# Designing an antibody Fv against holo-[acyl-carrier protein] synthase

The site on this Methanohalophilus holo-[acyl-carrier protein] synthase poses a problem of mixed charge. Its helices and loops present carboxylates alongside arginines and an aromatic ring, so a side chain that complements one neighbour may repel the next.

Target: MNLSNNITNFGVGTDIEAIERFNNYNMSGDSNFLRSIFSESELEYCFSKESPANHLAVRFVGKESVIKALYSIGIENVFYRDIEILNKSNGVPYIKLDDMYKNIQFQISLSHSKENAIAFVIAMEVTDNE

Starting binder: VH: QVQLVESGAEVKKPGSSVKVSCKASGGTFSNYAYSWVRQAPGRGLEWMGRFLIKYDKTNYAQNFPGRVTITADKSTSTVYMELRSLTSDDTAVYYCARSYLYSPLDVWGQGTMVTVSS VL: AIRMTQSPSTLSASVGDRVTITCRASQTISIFLAWYQQKPGKAPKLLIYDIRKLQSGVPSRFSGSGSGTEFTLTISSLQPDDFATYYCQQYYDLSGWTFGQGTRLEIK

A model of the two together, with the target as the first chain:
């Protein structure tokens, strides 16, 4: 990301969660828990993977970290499904948020161990240069 | 551009069946679910069921016990709804509508009028 | 089945008015609430999903809010193109999607 914009504010968010929280789900099941957190495209991606729980966990902590980062700059009432944690073709994660937040830019890092997932998010409020 | 084109209007006798087709174009047929929603003249919307193409899964509304069958033909990108044992209460416009899996219905056909009269 | 009840059934308003339509679910439906607009002789058009997200191409004068069992659709400044019937819909129960009975918004 190369910026020519002015950053007027920023927030930081992090979160950690046990991967086992996301065991024992399947895509064809009617899991309102998963549907309330993840978009349909996120669920399709995660359940295409050999170990869906890892992918679900990192996205969950990613969304929690986005919510925390936004809260720290005064943005509240963000739903989990407002936030999509997606991957570029090279595997690098990125955040897609509803267009109502177009003045916010993000950086995200995701990691996991055997047992836990972690995310770190920076939310940057930006303006066009004048 | 995504389009859903339904088959033409039908006039049916009580006790018979009707099968309405819905051809999808523009987009990947297998990524979507196709619902049928009907609307009696001057009335509200009634969801009848859906077919999720990717998962080969159907869900039917309880209001039509055993009377509705929804099928799909991937080779022609066409979804069908058959309603059996018709009565005059089944006179309505029948819409097909698309959703991305379990998302709301974002693309609609123009509707097929089915008239059931003796 | 989850019953969706809209109020009012008919609403008369003038161009420029702020209009609010409410929708009540018979049980909690989480975030799975959508709004549709329908004009006579036309198919419904999705306006809002997940309570408050605008569908692509929908004017920003439309907004949604609510939680739990109570939801609202608001049009901040009514335009001539907005006279139509509006339906809420729950998509929480995957085997029984249901619509509200509709609210007809007509010119005063």
């Amino acid at each position: 990301m190369n910026l020519s914009n002015n950053i007027t504010n920023f927030g930081v968010g992090t979160d950690i969660e046990a991967i086992e929280r996301f065991n024992n789900y399947n895509m064809s099941g009617d899991s309102n828990f998963l549907r309330s957190i993840f978009s349909e495209s996120e669920l399709e991606y995660c359940f295409s993977k050999e170990s869906p729980a890892n992918h679900l966990a990192v996205r969950f902590v990613g969304k929690e970290s986005v919510i925390k980062a936004l809260y720290s700059i005064g943005i509240e009432n963000v739903f989990y499904r407002d936030i999509e944690i997606l991957n570029k073709s090279n595997g690098v994660p990125y955040i897609k948020l509803d267009d109502m937040y177009k003045n916010i830019q993000f950086q995200i890092s995701l990691s996991h161990s055997k047992e836990n997932a972690i995310a770190f998010v920076i939310a940057m409020e930006v303006t066009d240069n004048e | 551009q995504v389009q859903l084109v339904e088959s033409g209007a039908e006039v049916k006798k009580p006790g018979s069946s009707v099968k309405v087709s819905c051809k999808a174009s523009g987009g990947t047929f297998s990524n979507y679910a196709y619902s049928w929603v009907r609307q009696a003249p001057g009335r509200g919307l009634e969801w009848m069921g859906r077919f999720l193409i990717k998962y080969d899964k159907t869900n039917y509304a309880q209001n039509f016990p055993g009377r509705v069958t929804i099928t799909a033909d991937k080779s022609t990108s066409t979804v069908y709804m058959e309603l059996r044992s018709l009565t005059s209460d089944d006179t309505a416009v029948y819409y097909c509508a698309r959703s991305y899996l379990y998302s709301p219905l974002d693309v609609w056909g123009q509707g097929t009028m089915v008239t059931v009269s003796s | 089945a989850i019953r969706m009840t809209q109020s009012p059934s008919t609403l008369s308003a003038s161009v420029g008015d702020r209009v609010t339509i409410t929708c009540r679910a018979s049980q909690t439906i989480s975030i799975f609430l959508a709004w549709y607009q329908q004009k006579p002789g036309k198919a419904p058009k999705l306006l809002i999903y997940d309570i408050r997200k605008l569908q692509s191409g929908v004017p920003s004068r439309f907004s949604g809010s609510g939680s739990g069992t109570e939801f609202t659709l608001t049009i901040s400044s009514l335009q001539p193109d907005d006279f139509a019937t509006y339906y809420c819909q729950q998509y929480y129960d995957l085997s029984g999607w249901t619509f509200g009975q509709g609210t007809r918004l007509e010119i005063k």

All structures and binding effects here come from computation, not measurement. H: and L: mark the binder's heavy and light chains, and unprefixed residues belong to the target. Numbering is sequential along each chain, with no antibody scheme. Each round edits the reference, the best design so far.

1. The L:S30F and L:R52F edits are predicted to compromise affinity severely. In the reference, L:Ser30 grazes Ser36, while L:Arg52 forms a salt bridge with Asp82, hydrogen-bonds to the Asn77 backbone and packs against Phe79. Phenylalanine can make neither polar link, a plausible cost, but the variant cannot be placed reliably enough to show its contacts.

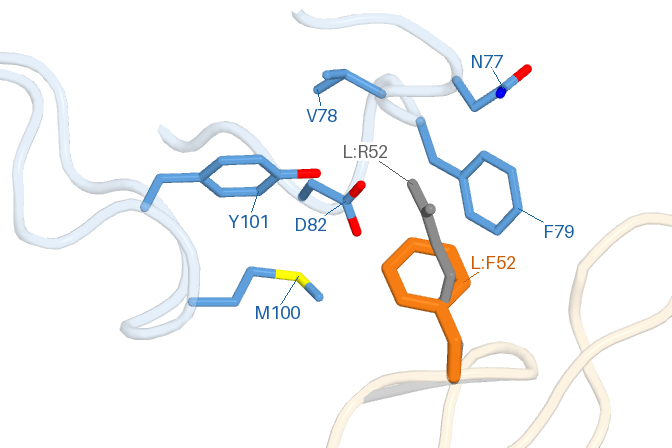
L:R52F on the reference pose near Asn77, Phe79 and Asp82, with the old side chain gray, the new one orange and target residues blue. Here and below, any dashes link polar atoms that lie close in one sampled model; the text goes by what most predictions agree on, which may be fewer bonds.

2. The H:K57F, L:Y91L variant is modelled to engage the target far less strongly than the reference does. H:Lys57 pairs with Asp30, which an uncharged ring cannot do. L:Tyr91 bonds to Arg35 through its backbone, which leucine could still offer. With the new pose uncertain, neither edit can be singled out.

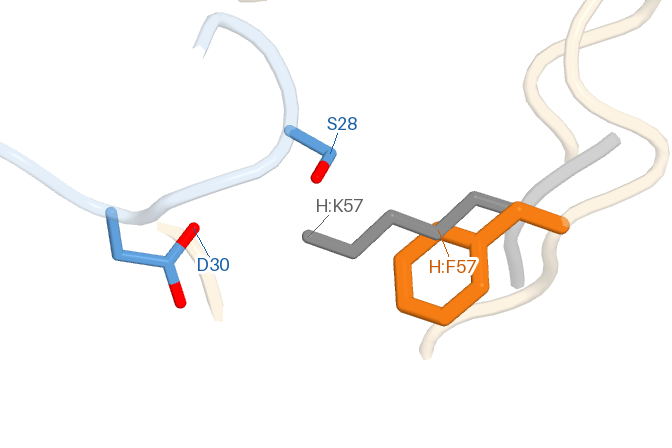
H:K57F on the reference pose, near Ser28 and Asp30.

3. If L:S30D and L:D50G are made, binding is expected to weaken sharply. L:Asp50 forms a salt bridge with Arg81, and glycine removes that carboxylate. The new aspartate, at a position that only brushes Ser36, apparently cannot compensate, though no dependable pose emerges.

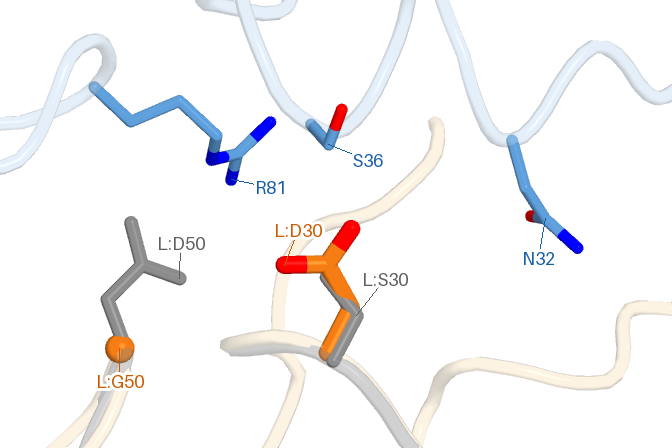
L:S30D and L:D50G on the reference pose, with Asn32, Ser36 and Arg81.

4. Introduced together, H:N31M and H:K54H are a large predicted setback for binding. H:Asn31 has only marginal contact with Glu44, whereas H:Lys54 packs against it and pairs with its charge. Histidine is shorter and mostly neutral, so it may lose that pairing; the variant's placement is too uncertain to tell.

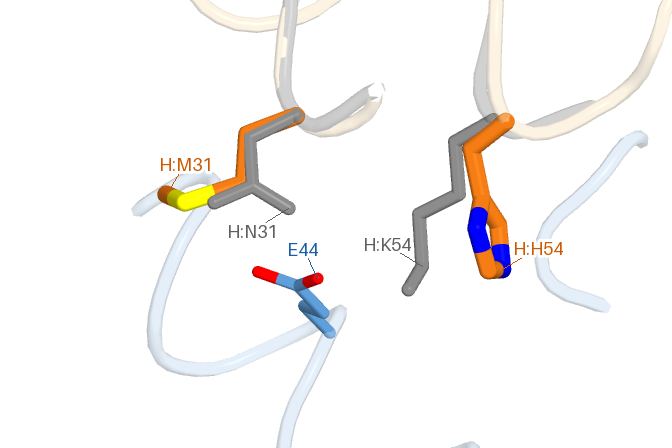
H:K54H and H:N31M on the reference pose, beside Glu44.

5. What L:S30T and L:L94Q do to computed binding is reduce it greatly. The first adds a methyl group near Ser36. The second puts a polar amide where leucine rests against Asp30 and Arg35. Charged residues also have nonpolar stems, which leucine may cover better, but there is no trustworthy pose to confirm this.

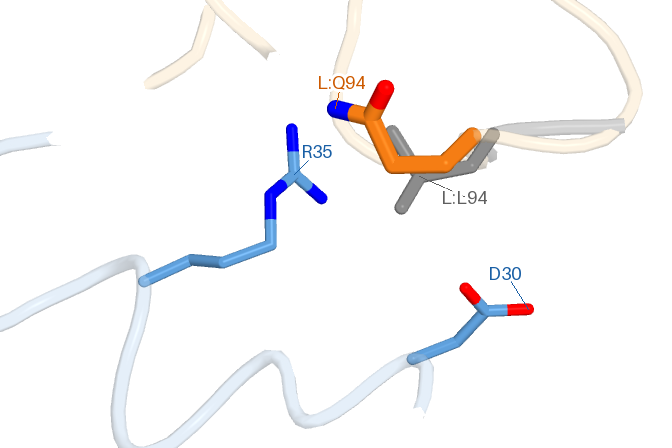
L:L94Q on the reference pose, near Asp30 and Arg35.

6. The H:Y100T and H:L101I edits are predicted to cost much of the affinity. H:Tyr100 lies against Glu40 and Ser41 and hydrogen-bonds to Glu44; H:Leu101 also rests on Glu40. Threonine is much smaller, and both replacements branch close to the backbone, which could disturb this loop's fit. The new contacts remain unresolved.

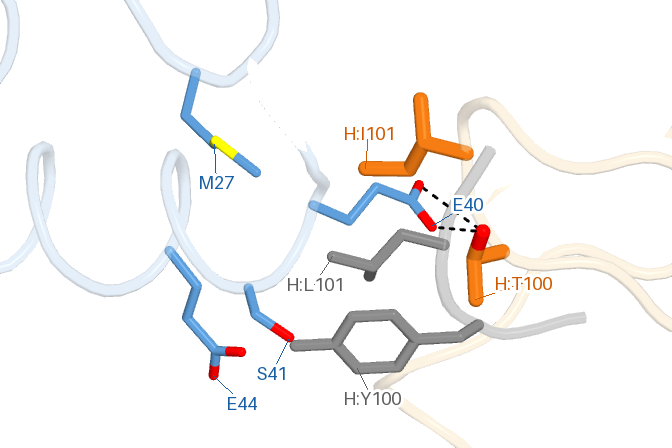
H:Y100T and H:L101I with Met27, Glu40, Ser41 and Glu44.

7. The H:Y100F, H:S103D variant is modelled to engage the target more strongly than the reference does. Phenylalanine keeps the packing on Glu40 and Ser41 but gives up the hydrogen bond to Glu44. Where serine only skimmed Glu40, H:Asp103 packs against it and forms a salt bridge with Arg81. That bridge may outweigh the repulsion from Glu40, although neither edit is tested alone. Both enter the reference.

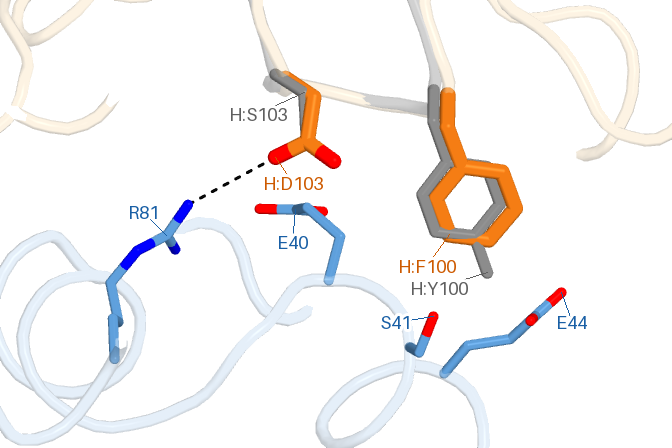
H:Y100F and H:S103D among Glu40, Ser41, Glu44 and Arg81.

8. If L:R52A and L:Y92N are made, binding will probably be much weaker. L:Arg52 now reaches Met100 and Tyr101 as well as Asn77, Phe79 and Asp82, and alanine holds none of these contacts. L:Asn92 keeps the backbone bond to Arg35 but loses tyrosine's packing on Asn32. L:Lys53 also loses its contact with Asp98. These combined losses likely explain the drop.

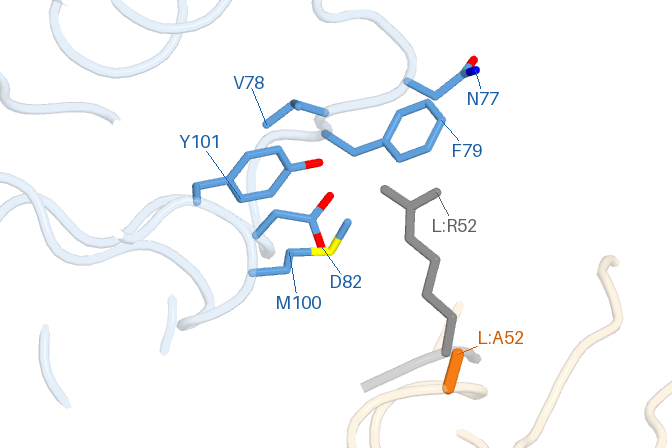
L:R52A with Asn77, Phe79, Asp82, Met100 and Tyr101.

9. Introduced into this binder, H:Y102N and L:S30N are a predicted improvement for binding. H:Tyr102 packs against Asp30 and Glu40. Asparagine gives up Asp30 but stays against Glu40 and adds hydrogen bonds to it, one involving backbone. A small amide donor suits a carboxylate and may explain the gain, since L:Asn30, like serine, hardly meets Ser36. Both edits are carried forward.

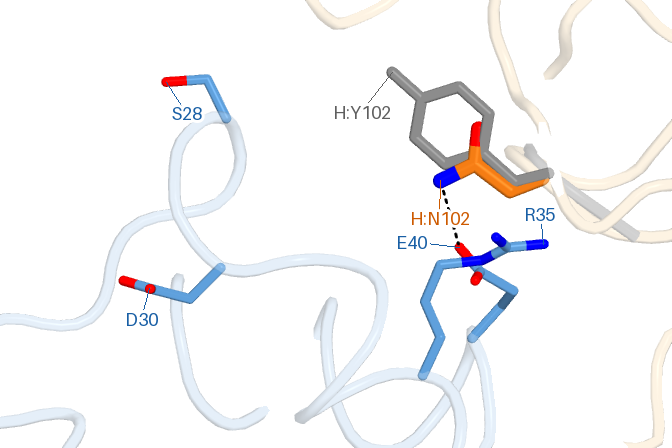
H:Y102N near Ser28, Asp30, Arg35 and Glu40.

10. What L:I31L and L:Y92V do to modelled binding is reduce it steeply. L:Ile31 sits against Phe79 and Arg81, and leucine offers the same bulk in a different shape. Valine removes the ring that meets Asn32, as asparagine does in round 8. That common loss suggests the ring matters, but this variant has no reliable pose.

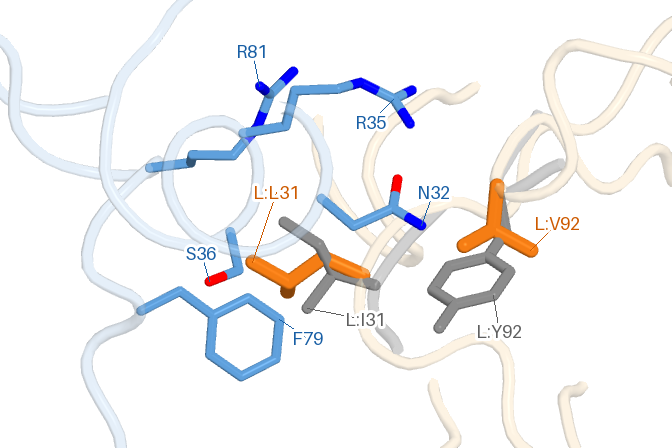
L:I31L and L:Y92V on the reference pose, with Asn32, Arg35, Phe79 and Arg81.

11. The L:R52A and L:L94K edits are predicted to compromise affinity heavily. Alanine again strips away the arginine's polar and packing groups. Lysine brings positive charge to where leucine touches Arg35, so repulsion may add to the damage. The pose is too doubtful to separate these effects.

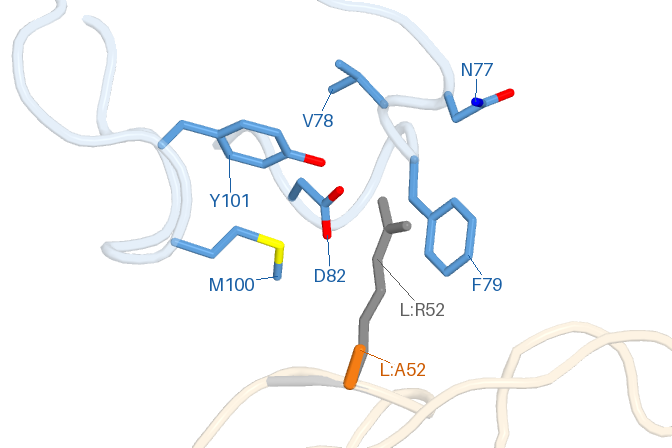
L:R52A on the reference pose, near Asn77, Phe79, Asp82 and Tyr101.

12. The L:R52I, L:Y91V variant is computed to engage the target far less strongly than the reference does. Isoleucine might pack against Phe79 but cannot replace arginine's bonds to Asn77, Asp82 and Tyr101. Valine could shift the backbone that bonds to Arg35. Both ideas are inferences, as the variant finds no convincing placement.

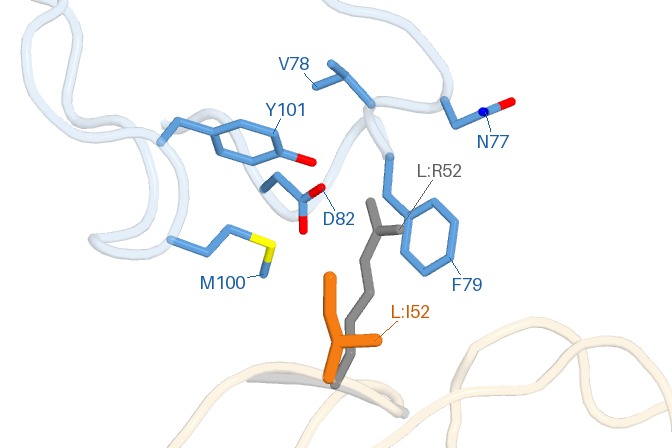
L:R52I on the reference pose, near Asn77, Phe79, Asp82 and Tyr101.

13. If H:S99G and L:G96Q are made, binding will probably be about the same. Neither position makes lasting contact with the target before or after, which may be why both a smaller and a larger side chain are tolerated. The reference stays unchanged.

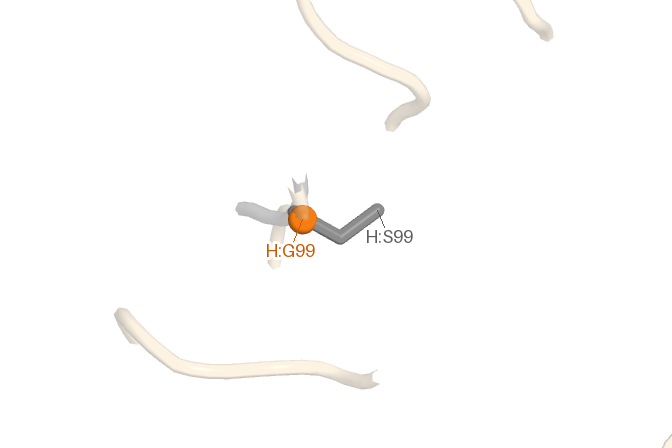
H:S99G, with no target residue close enough to draw.

14. Introduced together, H:K54N and H:N102K are a major setback for predicted binding. Neutral asparagine cannot keep the H:Lys54 salt bridge to Glu44, echoing round 4. Lysine at H:102 might seem a natural partner for Glu40, but its long chain may not reproduce asparagine's close hydrogen bonding. An uncertain pose leaves the cause open.

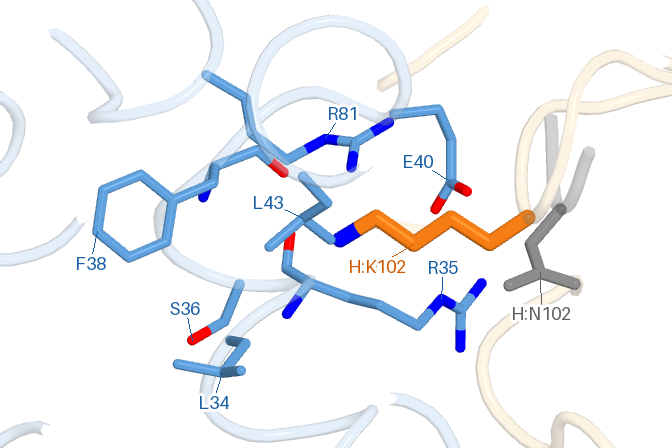
H:N102K on the reference pose, near Arg35, Glu40 and Arg81.

15. What H:I53L and H:Y55R do to computed binding is improve it. Neither residue at H:53 holds a steady target contact. H:Tyr55 only grazes Met27, whereas arginine packs against Ser28. Its positive charge may suit this acidic neighbourhood, but no new salt bridge appears, so the contacts explain the gain only partly. Both edits are kept.

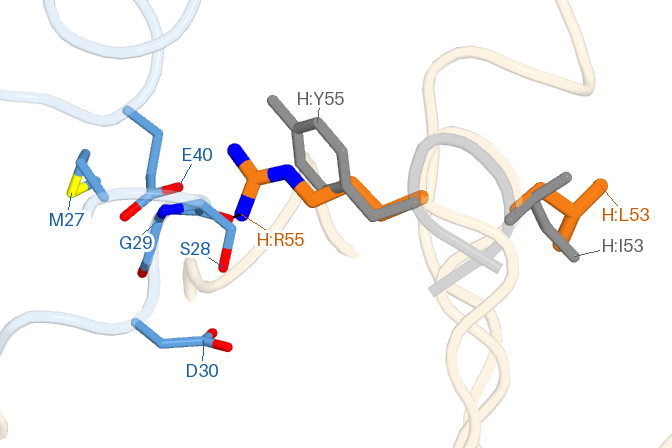
H:Y55R and H:I53L near Met27, Ser28, Asp30 and Glu40.

The round 15 design is the best overall, with a confidently modelled interface and far better predicted binding than the start. It carries H:I53L, H:Y55R, H:Y100F, H:Y102N, H:S103D and L:S30N.

Final binder: VH: QVQLVESGAEVKKPGSSVKVSCKASGGTFSNYAYSWVRQAPGRGLEWMGRFLLKRDKTNYAQNFPGRVTITADKSTSTVYMELRSLTSDDTAVYYCARSFLNDPLDVWGQGTMVTVSS VL: AIRMTQSPSTLSASVGDRVTITCRASQTINIFLAWYQQKPGKAPKLLIYDIRKLQSGVPSRFSGSGSGTEFTLTISSLQPDDFATYYCQQYYDLSGWTFGQGTRLEIK

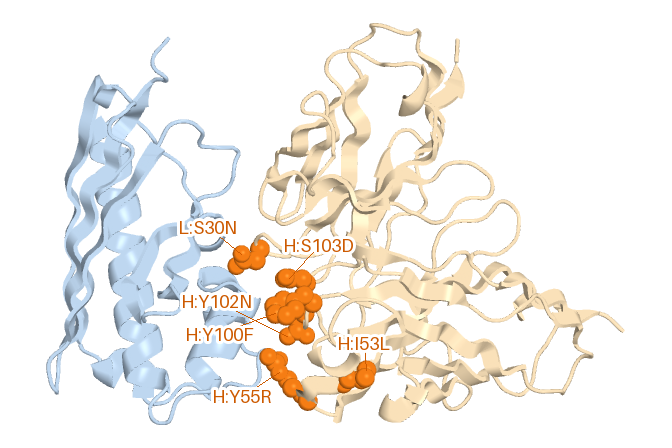
The final complex, with the target pale blue, the binder pale orange and side chains that differ from the start as orange spheres.

The predictions favor matching this target's charges locally: H:Lys54 for Glu44, H:Lys57 for Asp30, and L:Asp50 and H:Asp103 for Arg81. They favor L:Arg52, which pairs with Asp82 while reaching Asn77, Phe79 and Tyr101, with L:Lys53 beside it bonding to the Arg81 backbone.

Around Glu40, the preferred set is a ring at H:100, leucine at H:101 and a small amide at H:102, with arginine at H:55 against Ser28. Nonpolar packing comes from L:Ile31 and L:Ile51 on Phe79, and L:Phe32 and L:Leu94 on Arg35. The tyrosines at L:91 and L:92 supply backbone bonds to Arg35.

The predictions argue against neutralizing the existing salt bridges, shrinking the rings at H:100, L:91 and L:92, or making L:94 polar. Because every edit is tested in a pair, these remain inferences about individual positions, best supported at L:Arg52, where every replacement accompanies a large predicted loss.